Antibody mutations at the interface with a DUF3077 protein

The target is a bacterial DUF3077 domain-containing protein.

Target sequence: MGKSYLHLQDSEGYILAAASRLYSAYLTTSYYTGDNEAALMRKAIQEALQMAHAIDAAVIAENEVE

Starting antibody Fv, with its heavy chain (HC) and light chain (LC) each numbered sequentially: VH: EVQLVQSGAEVKKPGESLKISCKGSGYTFTSHAIGWVRQMPGKGLEWMGIINPKSSDTRYSPSFQGQVTISADKSITTAYLQWSSLKASDTAMYYCARRDDDIPAAYWGQGTLVTVSS VL: DIVMTQTPLSSPVTLGQPASISCRSSQSLSLEGVLDLLSWLQQRPGQPPRLLIYDNNKRVSGVPDRFSGSGAGTDFTLKISRVEAEDVGVYYCMQGLQDPRTFGGGTKVEIK

Here is the predicted structure of the unmutated complex.
């Protein structure tokens, strides 16, 4: 089954979990209008990616100080 | 170009009814909620409520629940704010606002001045 | 309802000098500890409001980089690094965490 399954690295799995949490939270806020789920999902994925990049940059900077 | 064009200024007497409009253009009207904001003379902004034009689902600020009706006619891409019986305290500027997809209140109408006096 | 308190009420500023506007909310605007659902609006004299900043620190396309938002949780700041004549108007913060959406009382920026 060529495209029936996802093959995620661990880092992609953490990003998916973070994005899923943000997306679910957005649906409880006044950002949700009743039919903008796709836009909020894209926003949540983008925020999770930005968060991952910020964490990665912080880890590199801390190691450089050591 | 996304535009929200509101109906013209109104001068009314207490007890009269009124329905003001906000016509959306340059976008798919049913894809974006329309909110209404009141600004009393010399005062700040007050969120009144919001309508999803696709479903007609409407939410009101508690301060405006039962005081106004928000509606939409998607066939002419227009949202409405209406009063069944105006009061002098309804004298204000009324704005409609639309979200961009994931950005709150990204587009605003020009405002409709409603003056209610005896 | 989330109460939004702005200070100062008026900020007279010399052209080219900075302005700073404070907004405090009655409860945290944090979404999952990741970002803050706080927006800044500008209303020039005789004009409708215009969105400047959303999600605390994200500028809308076309907004000059002299506008910046900062803060977290319940305390937020809008800064104008070098005030220009076109920046005269009233600035409002707005929370997007829950309905009803609520605004700060406004801060008037004017040239002295």
């Amino acid at each position: 089954m060529g495209k029936s399954y996802l093959h995620l690295q661990d880092s992609e799995g953490y990003i998916l979990a973070a994005a899923s949490r943000l997306y679910s939270a957005y649906l409880t806020t006044s950002y949700y209008t009743g039919d903008n789920e796709a836009a909020l999902m894209r926003k949540a994925i983008q925020e999770a990616l930005q968060m991952a990049h910020a964490i990665d940059a912080a880890v590199i900077a801390e190691n450089e100080v050591e | 170009e996304v535009q929200l064009v509101q109906s013209g200024a109104e001068v009314k007497k207490p007890g009269e009814s009124l329905k003001i409009s906000c016509k959306g253009s340059g976008y798919t009207f049913t894809s974006h909620a329309i909110g209404w904001v009141r600004q009393m003379p010399g005062k700040g902004l007050e969120w009144m409520g919001i309508i999803n034009p696709k479903s007609s689902d409407t939410r009101y600020s508690p301060s405006f629940q039962g005081q106004v009706t928000i509606s939409a006619d998607k066939s002419i891409t227009t949202a409405y704010l209406q009063w069944s019986s105006l009061k002098a305290s309804d004298t204000a500027m009324y704005y409609c606002a639309r979200r961009d997809d994931d950005i709150p209140a990204a587009y605003w109408g020009q405002g409709t001045l409603v003056t209610v006096s005896s | 309802d989330i109460v939004m308190t702005q200070t100062p009420l008026s900020s007279p500023v010399t052209l080219g000098q900075p302005a700073s506007i404070s907004c405090r909310s009655s409860q945290s605007l944090s979404l999952e500890g990741v970002l803050d659902l706080l927006s800044w609006l500008q209303q020039r004299p005789g004009q409708p409001p215009r969105l400047l900043i959303y999600d605390n620190n994200k500028r809308v396309s076309g907004v000059p980089d002299r506008f910046s938002g900062s803060g977290a949780g319940t305390d937020f700041t809008l800064k104008i690094s070098r005030v220009e004549a076109e920046d005269v108007g009233v600035y409002y913060c707005m929370q997007g965490l829950q309905d009803p959406r609520t605004f700060g009382g406004g801060t008037k920026v004017e040239i002295k």

All structures and binding effects described here are computed, and none is measured.

The first step puts isoleucine in place of LC Asp55, which leaves the predicted hold on the target far looser than that of the starting sequence, our working design for now. In CDR-L2, the aspartate lies against target Tyr31, hydrogen bonds to it, and forms a salt bridge with target Lys43. Isoleucine can supply neither polar interaction, and that loss probably outweighs any relief from the like charge of nearby target Glu47. The variant has no reliable modelled pose, so this reasoning rests on the old contacts.

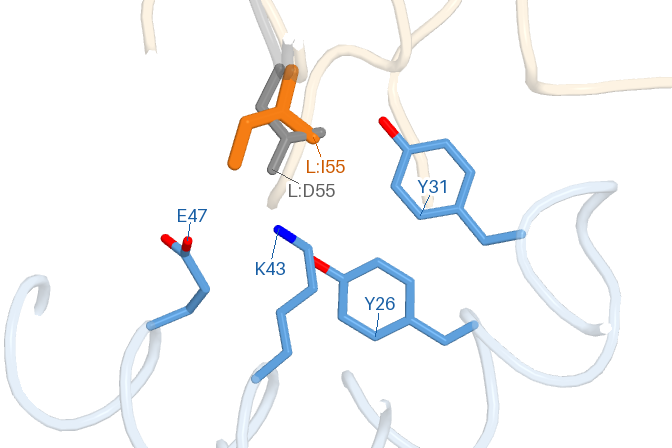
Isoleucine (orange) in place of LC Asp55 (gray), with the variant laid onto the earlier pose and target Tyr26, Tyr31, Lys43 and Glu47 in blue. Throughout, dashed lines are the polar contacts of just the one model drawn; the description keeps to bonds found in a majority of the models.

The variant with tyrosine in place of LC Arg101 looks, by prediction, like a far worse binder than the working design. This CDR-L3 arginine donates a hydrogen bond to the backbone of target Ser30. A rigid phenol ring may be unable to put a donor where the flexible arginine does, although the new complex is too uncertain to show this. Arginine stays.

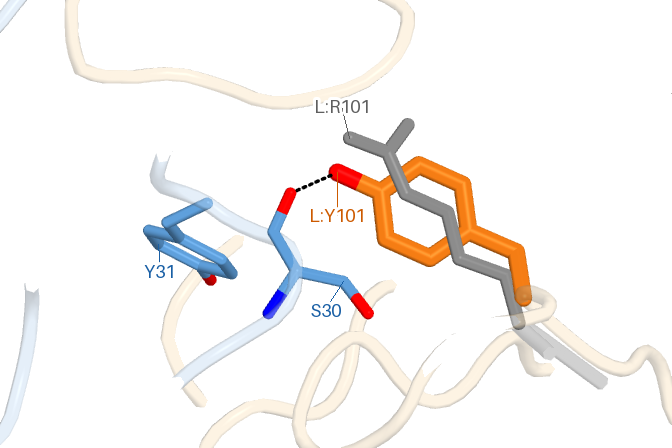
Tyrosine in place of LC Arg101, with target Ser30 and Tyr31.

Tyrosine in place of LC Leu97, also in CDR-L3, yields a binder computed to be about equivalent to the working design. Either residue only grazes target Thr28, Thr29 and Ser30. Nearby, LC Gln98 and Asp99 gain hydrogen bonds to target Ser30, while the backbone of LC Gly96 gives up a bond to it. The rearrangement brings no evident net benefit, and leucine is kept.

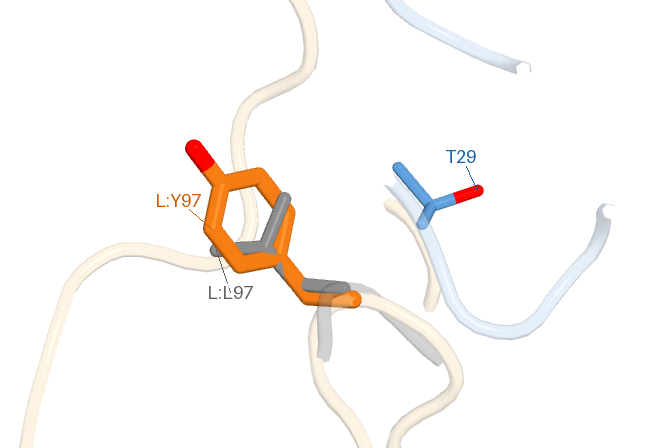
Tyrosine in place of LC Leu97, with target Thr29.

Tryptophan in place of HC Arg59 loosens the modelled hold greatly relative to the working design. From CDR-H2, the arginine hydrogen bonds to the backbone of target Tyr32. Tryptophan also has a donor, but it is fixed in a bulky ring that plausibly cannot reach the same spot. No trustworthy pose emerges to check that idea, and the mutation is dropped.

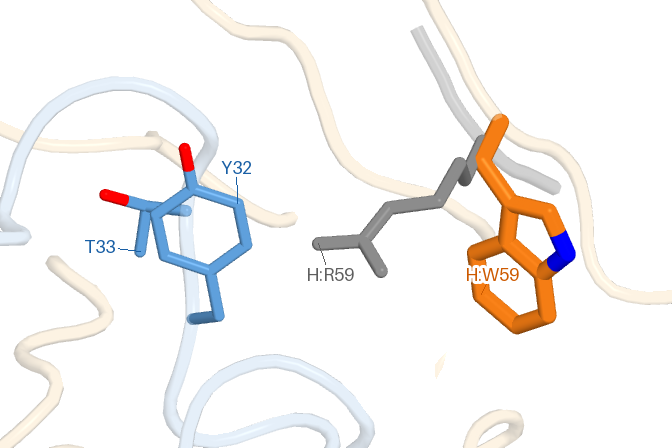
Tryptophan in place of HC Arg59, with the variant laid onto the earlier pose beside target Tyr32 and Thr33.

With asparagine in place of LC Asp55, the antibody looks like a worse binder than the working design in the prediction. Its placement on the target is uncertain, but the chemistry is instructive. Asparagine keeps the shape of aspartate and could still hydrogen bond to target Tyr31, which may be why it costs less than isoleucine. What it lacks is the charge to pair with target Lys43. Aspartate is retained.

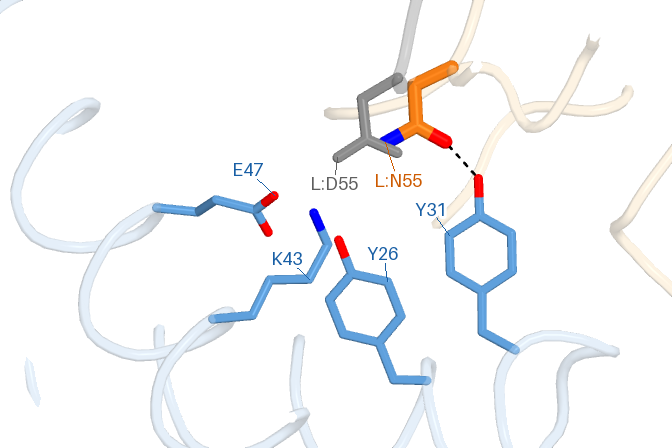
Asparagine in place of LC Asp55, with target Tyr26, Tyr31, Lys43 and Glu47.

The next step, glutamate in place of LC Leu37, is expected to yield a far looser binder than the working design. This CDR-L1 leucine rests against target Thr29 and Tyr31. A carboxylate here would probably have to shed water without gaining a positive partner, a poor exchange for nonpolar contact. The variant cannot be positioned with confidence and is set aside.

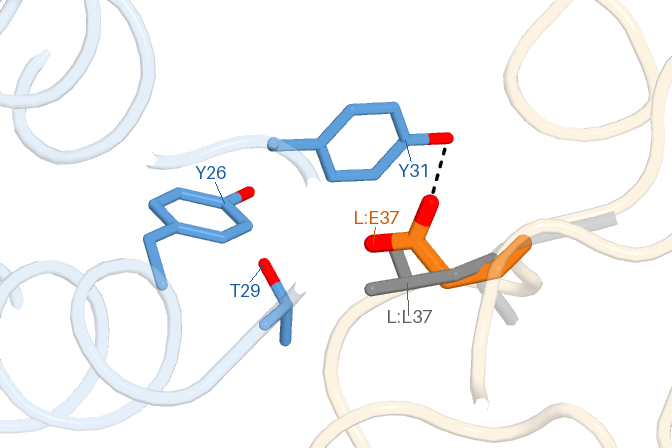
Glutamate in place of LC Leu37, with target Tyr26, Thr29 and Tyr31.

Valine in place of LC Leu37 leaves the predicted grip far weaker than the working design's, again without a dependable pose. Valine is nonpolar, but it is shorter and branches closer to the backbone, so it may fall short of target Thr29 and Tyr31. Together, the two mutations suggest that this position needs both the hydrophobicity and the shape of leucine, which stays.

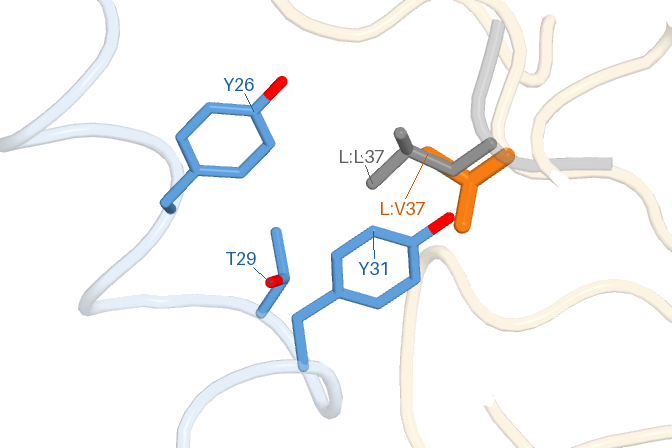
Valine in place of LC Leu37, with target Tyr26, Thr29 and Tyr31.

The variant carrying aspartate in place of LC Glu32 is modelled as a far worse binder than the working design. In CDR-L1, the glutamate lies along Arg21 and Ala25 of a target helix. The mutation preserves the charge and removes only a methylene group, so reach is the likely issue, though the variant's own contacts cannot be read reliably. Glutamate is kept.

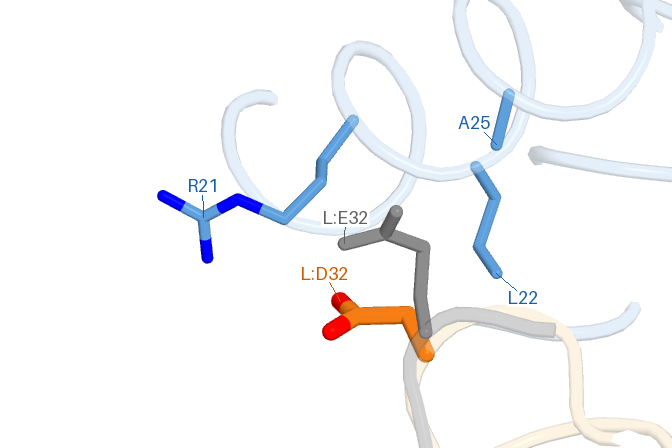
Aspartate in place of LC Glu32, with the variant laid onto the earlier pose beside target Arg21, Leu22 and Ala25.

Lysine in place of LC Leu97, together with tryptophan in place of LC Asp99, yields a binder predicted to be far tighter than the working design. The lysine, like the leucine before it, only brushes target Thr28, Thr29 and Ser30. The tryptophan sits against target Ser30 as the aspartate did, and over in CDR-L1, LC Leu35 comes into contact with target Glu47. A broad ring may cover the target loop better than a small acid does, but the mutations arrive together and neither can take the credit alone. Both enter the working design.

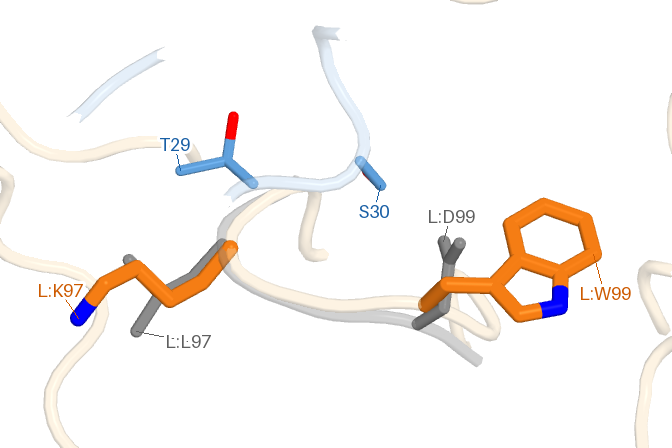
Lysine in place of LC Leu97 and tryptophan in place of LC Asp99, with target Thr29 and Ser30.

Valine in place of LC Leu35 tightens the computed hold relative to this new working design. The leucine presses against target Glu47, whereas valine makes only glancing contact with that residue and with target Tyr26. The salt bridge from LC Lys58 to target Glu47 also disappears. These contacts do not explain the gain. Valine is carried forward.

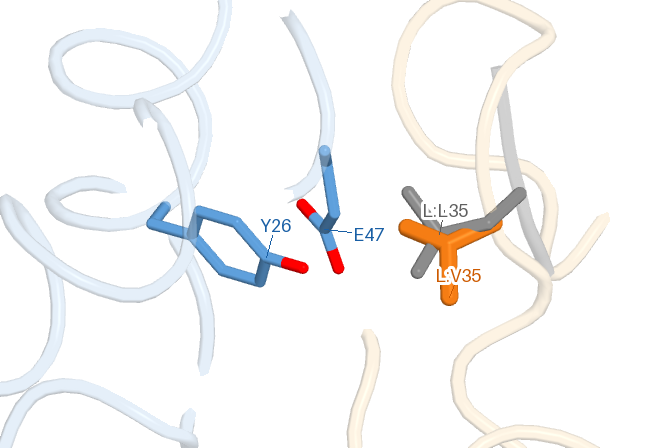
Valine in place of LC Leu35, with target Tyr26 and Glu47.

A variant with glutamate in place of HC Thr30 and asparagine in place of LC Leu38 looks neither better nor worse than the working design in predicted binding. Neither original residue touches the target consistently. The new glutamate, in CDR-H1, just reaches target Asp35, while the asparagine makes no lasting contact. HC Ile50 and Asn52 lose their packing against target Thr33 and Asp35, respectively, at no apparent net cost. Neither mutation is adopted.

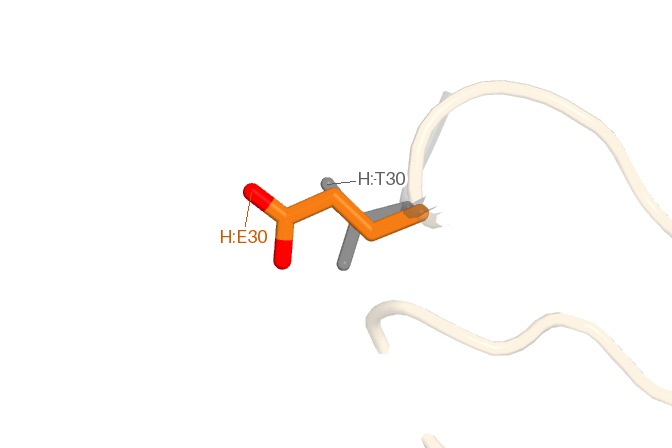
Glutamate in place of HC Thr30, with no target residue close enough to be drawn.

Proline in place of LC Asp55 gives a looser predicted binder than the working design. Proline lies against target Tyr31 but gives up the hydrogen bond to it and the salt bridge to target Lys43. The backbone of HC Asp101 also loses its hydrogen bond to target Asn36. As with isoleucine and asparagine, removing the carboxylate appears to be the problem, and aspartate remains.

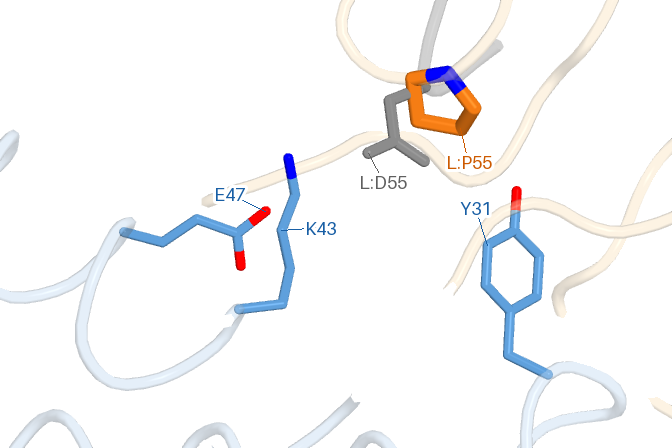
Proline in place of LC Asp55, with target Tyr31, Lys43 and Glu47.

Leucine in place of LC Trp99 leaves the expected hold looser than the working design's. Leucine still meets target Ser30, but contacts shift elsewhere. HC Asn52 trades packing on target Asp35 for a hydrogen bond to the backbone of target Thr33, and LC Lys58 regains its salt bridge. HC Ile50 slips off target Thr33, and HC Asp101 loses its bond to target Asn36. Since LC Lys97 is unchanged, this step suggests that the large ring offers something a smaller nonpolar group cannot. Tryptophan stays.

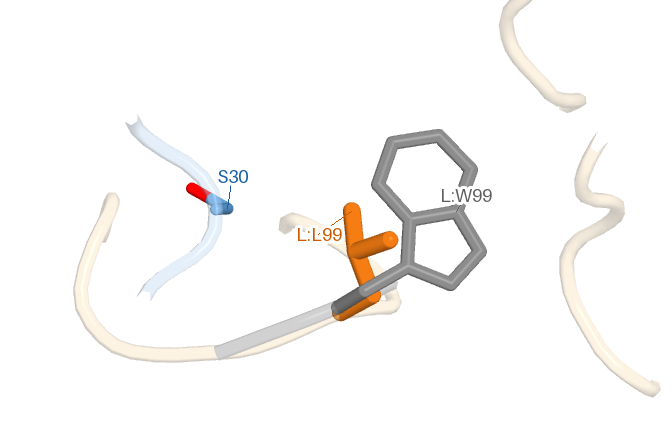
Leucine in place of LC Trp99, with target Ser30.

The variant with aspartate in place of HC Arg99 looks, as modelled, like a better binder than the working design. This CDR-H3 arginine hydrogen bonds to target Thr33, forms a salt bridge with target Asp35 and leans on target Asn36, whereas aspartate merely skims Thr33. Around it, HC Asn52 gains hydrogen bonds to target Asp35 and the Thr33 backbone while losing its bond to the target Gly34 backbone, and the backbone of HC Asp102 bonds to target Lys43. HC Ala33 loses its backbone bond to target Asp35, and HC Ile50 its contact with target Thr33. The direct contacts do not account for the result; perhaps the smaller residue lets the neighboring loops settle better. Aspartate joins the working design.

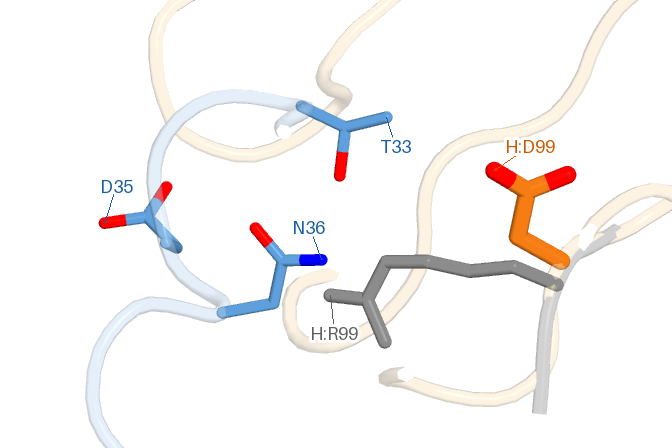
Aspartate in place of HC Arg99, with target Thr33, Asp35 and Asn36.

Phenylalanine in place of LC Glu32 yields a binder computed to be far looser than the working design. By now the glutamate lies against target Arg21, Leu22 and Ala25 and forms a salt bridge with Arg21. The ring still touches Arg21 and Leu22 but loses Ala25 and the charge pairing. Read alongside the aspartate variant, this suggests that length and negative charge both matter here. Glutamate is retained.

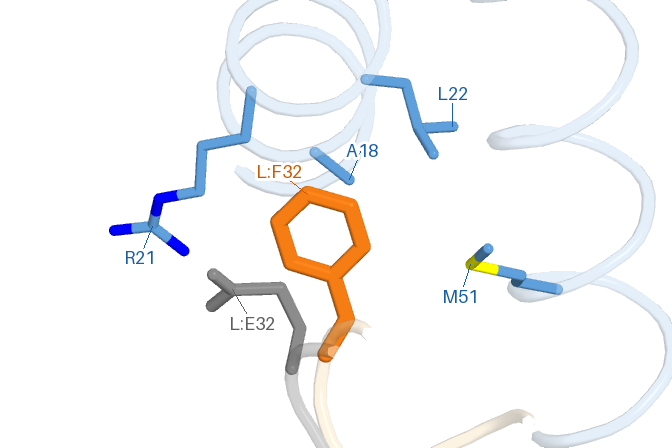
Phenylalanine in place of LC Glu32, with the old binder laid onto the new pose beside target Ala18, Arg21, Leu22 and Met51.

The best design overall carries LC Val35, LC Lys97, LC Trp99 and HC Asp99. It is predicted to bind far better than the start, and its interface is modelled with confidence.

Final sequence: VH: EVQLVQSGAEVKKPGESLKISCKGSGYTFTSHAIGWVRQMPGKGLEWMGIINPKSSDTRYSPSFQGQVTISADKSITTAYLQWSSLKASDTAMYYCARDDDDIPAAYWGQGTLVTVSS VL: DIVMTQTPLSSPVTLGQPASISCRSSQSLSLEGVVDLLSWLQQRPGQPPRLLIYDNNKRVSGVPDRFSGSGAGTDFTLKISRVEAEDVGVYYCMQGKQWPRTFGGGTKVEIK

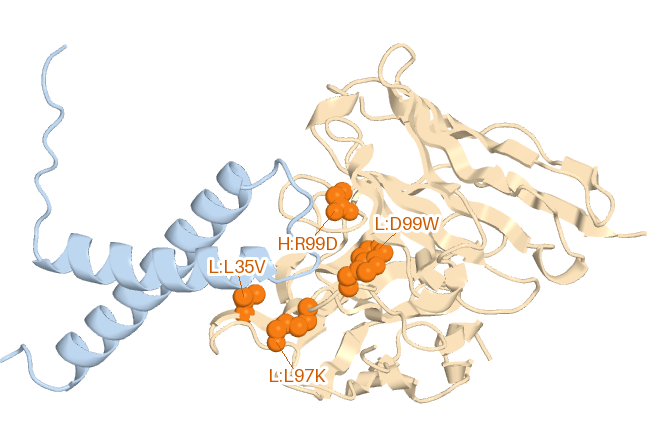
The whole final complex, with the target pale blue, the binder pale orange and the side chains that differ from the start as orange spheres.

The predictions favor a binder that surrounds the target loop from Thr29 to Asn36 while also touching the helices on either side. Around target Tyr31, they favor leucine at LC 37 for nonpolar contact and aspartate at LC 55, which hydrogen bonds to the tyrosine and pairs with target Lys43. At target Ser30, they favor a large aromatic residue at LC 99, seen here in company with LC Lys97, and arginine as a hydrogen bond donor at LC 101. Beside target Arg21, they favor the reach and charge of glutamate at LC 32.

Arginine is also preferred to tryptophan at HC 59, although its starting contact is absent from the final model. Smaller residues are preferred at LC 35 and HC 99, for reasons the contacts leave unclear. In the final model, LC Val35 does rest on target Glu47, and the LC Lys58 salt bridge is back. The changes to avoid, by these predictions, are removing the acid at LC 32 or LC 55, shortening the side chain at LC 32 or LC 37, putting an acid at LC 37, shrinking LC Trp99 to leucine, and exchanging HC Arg59 or LC Arg101 for an aromatic residue.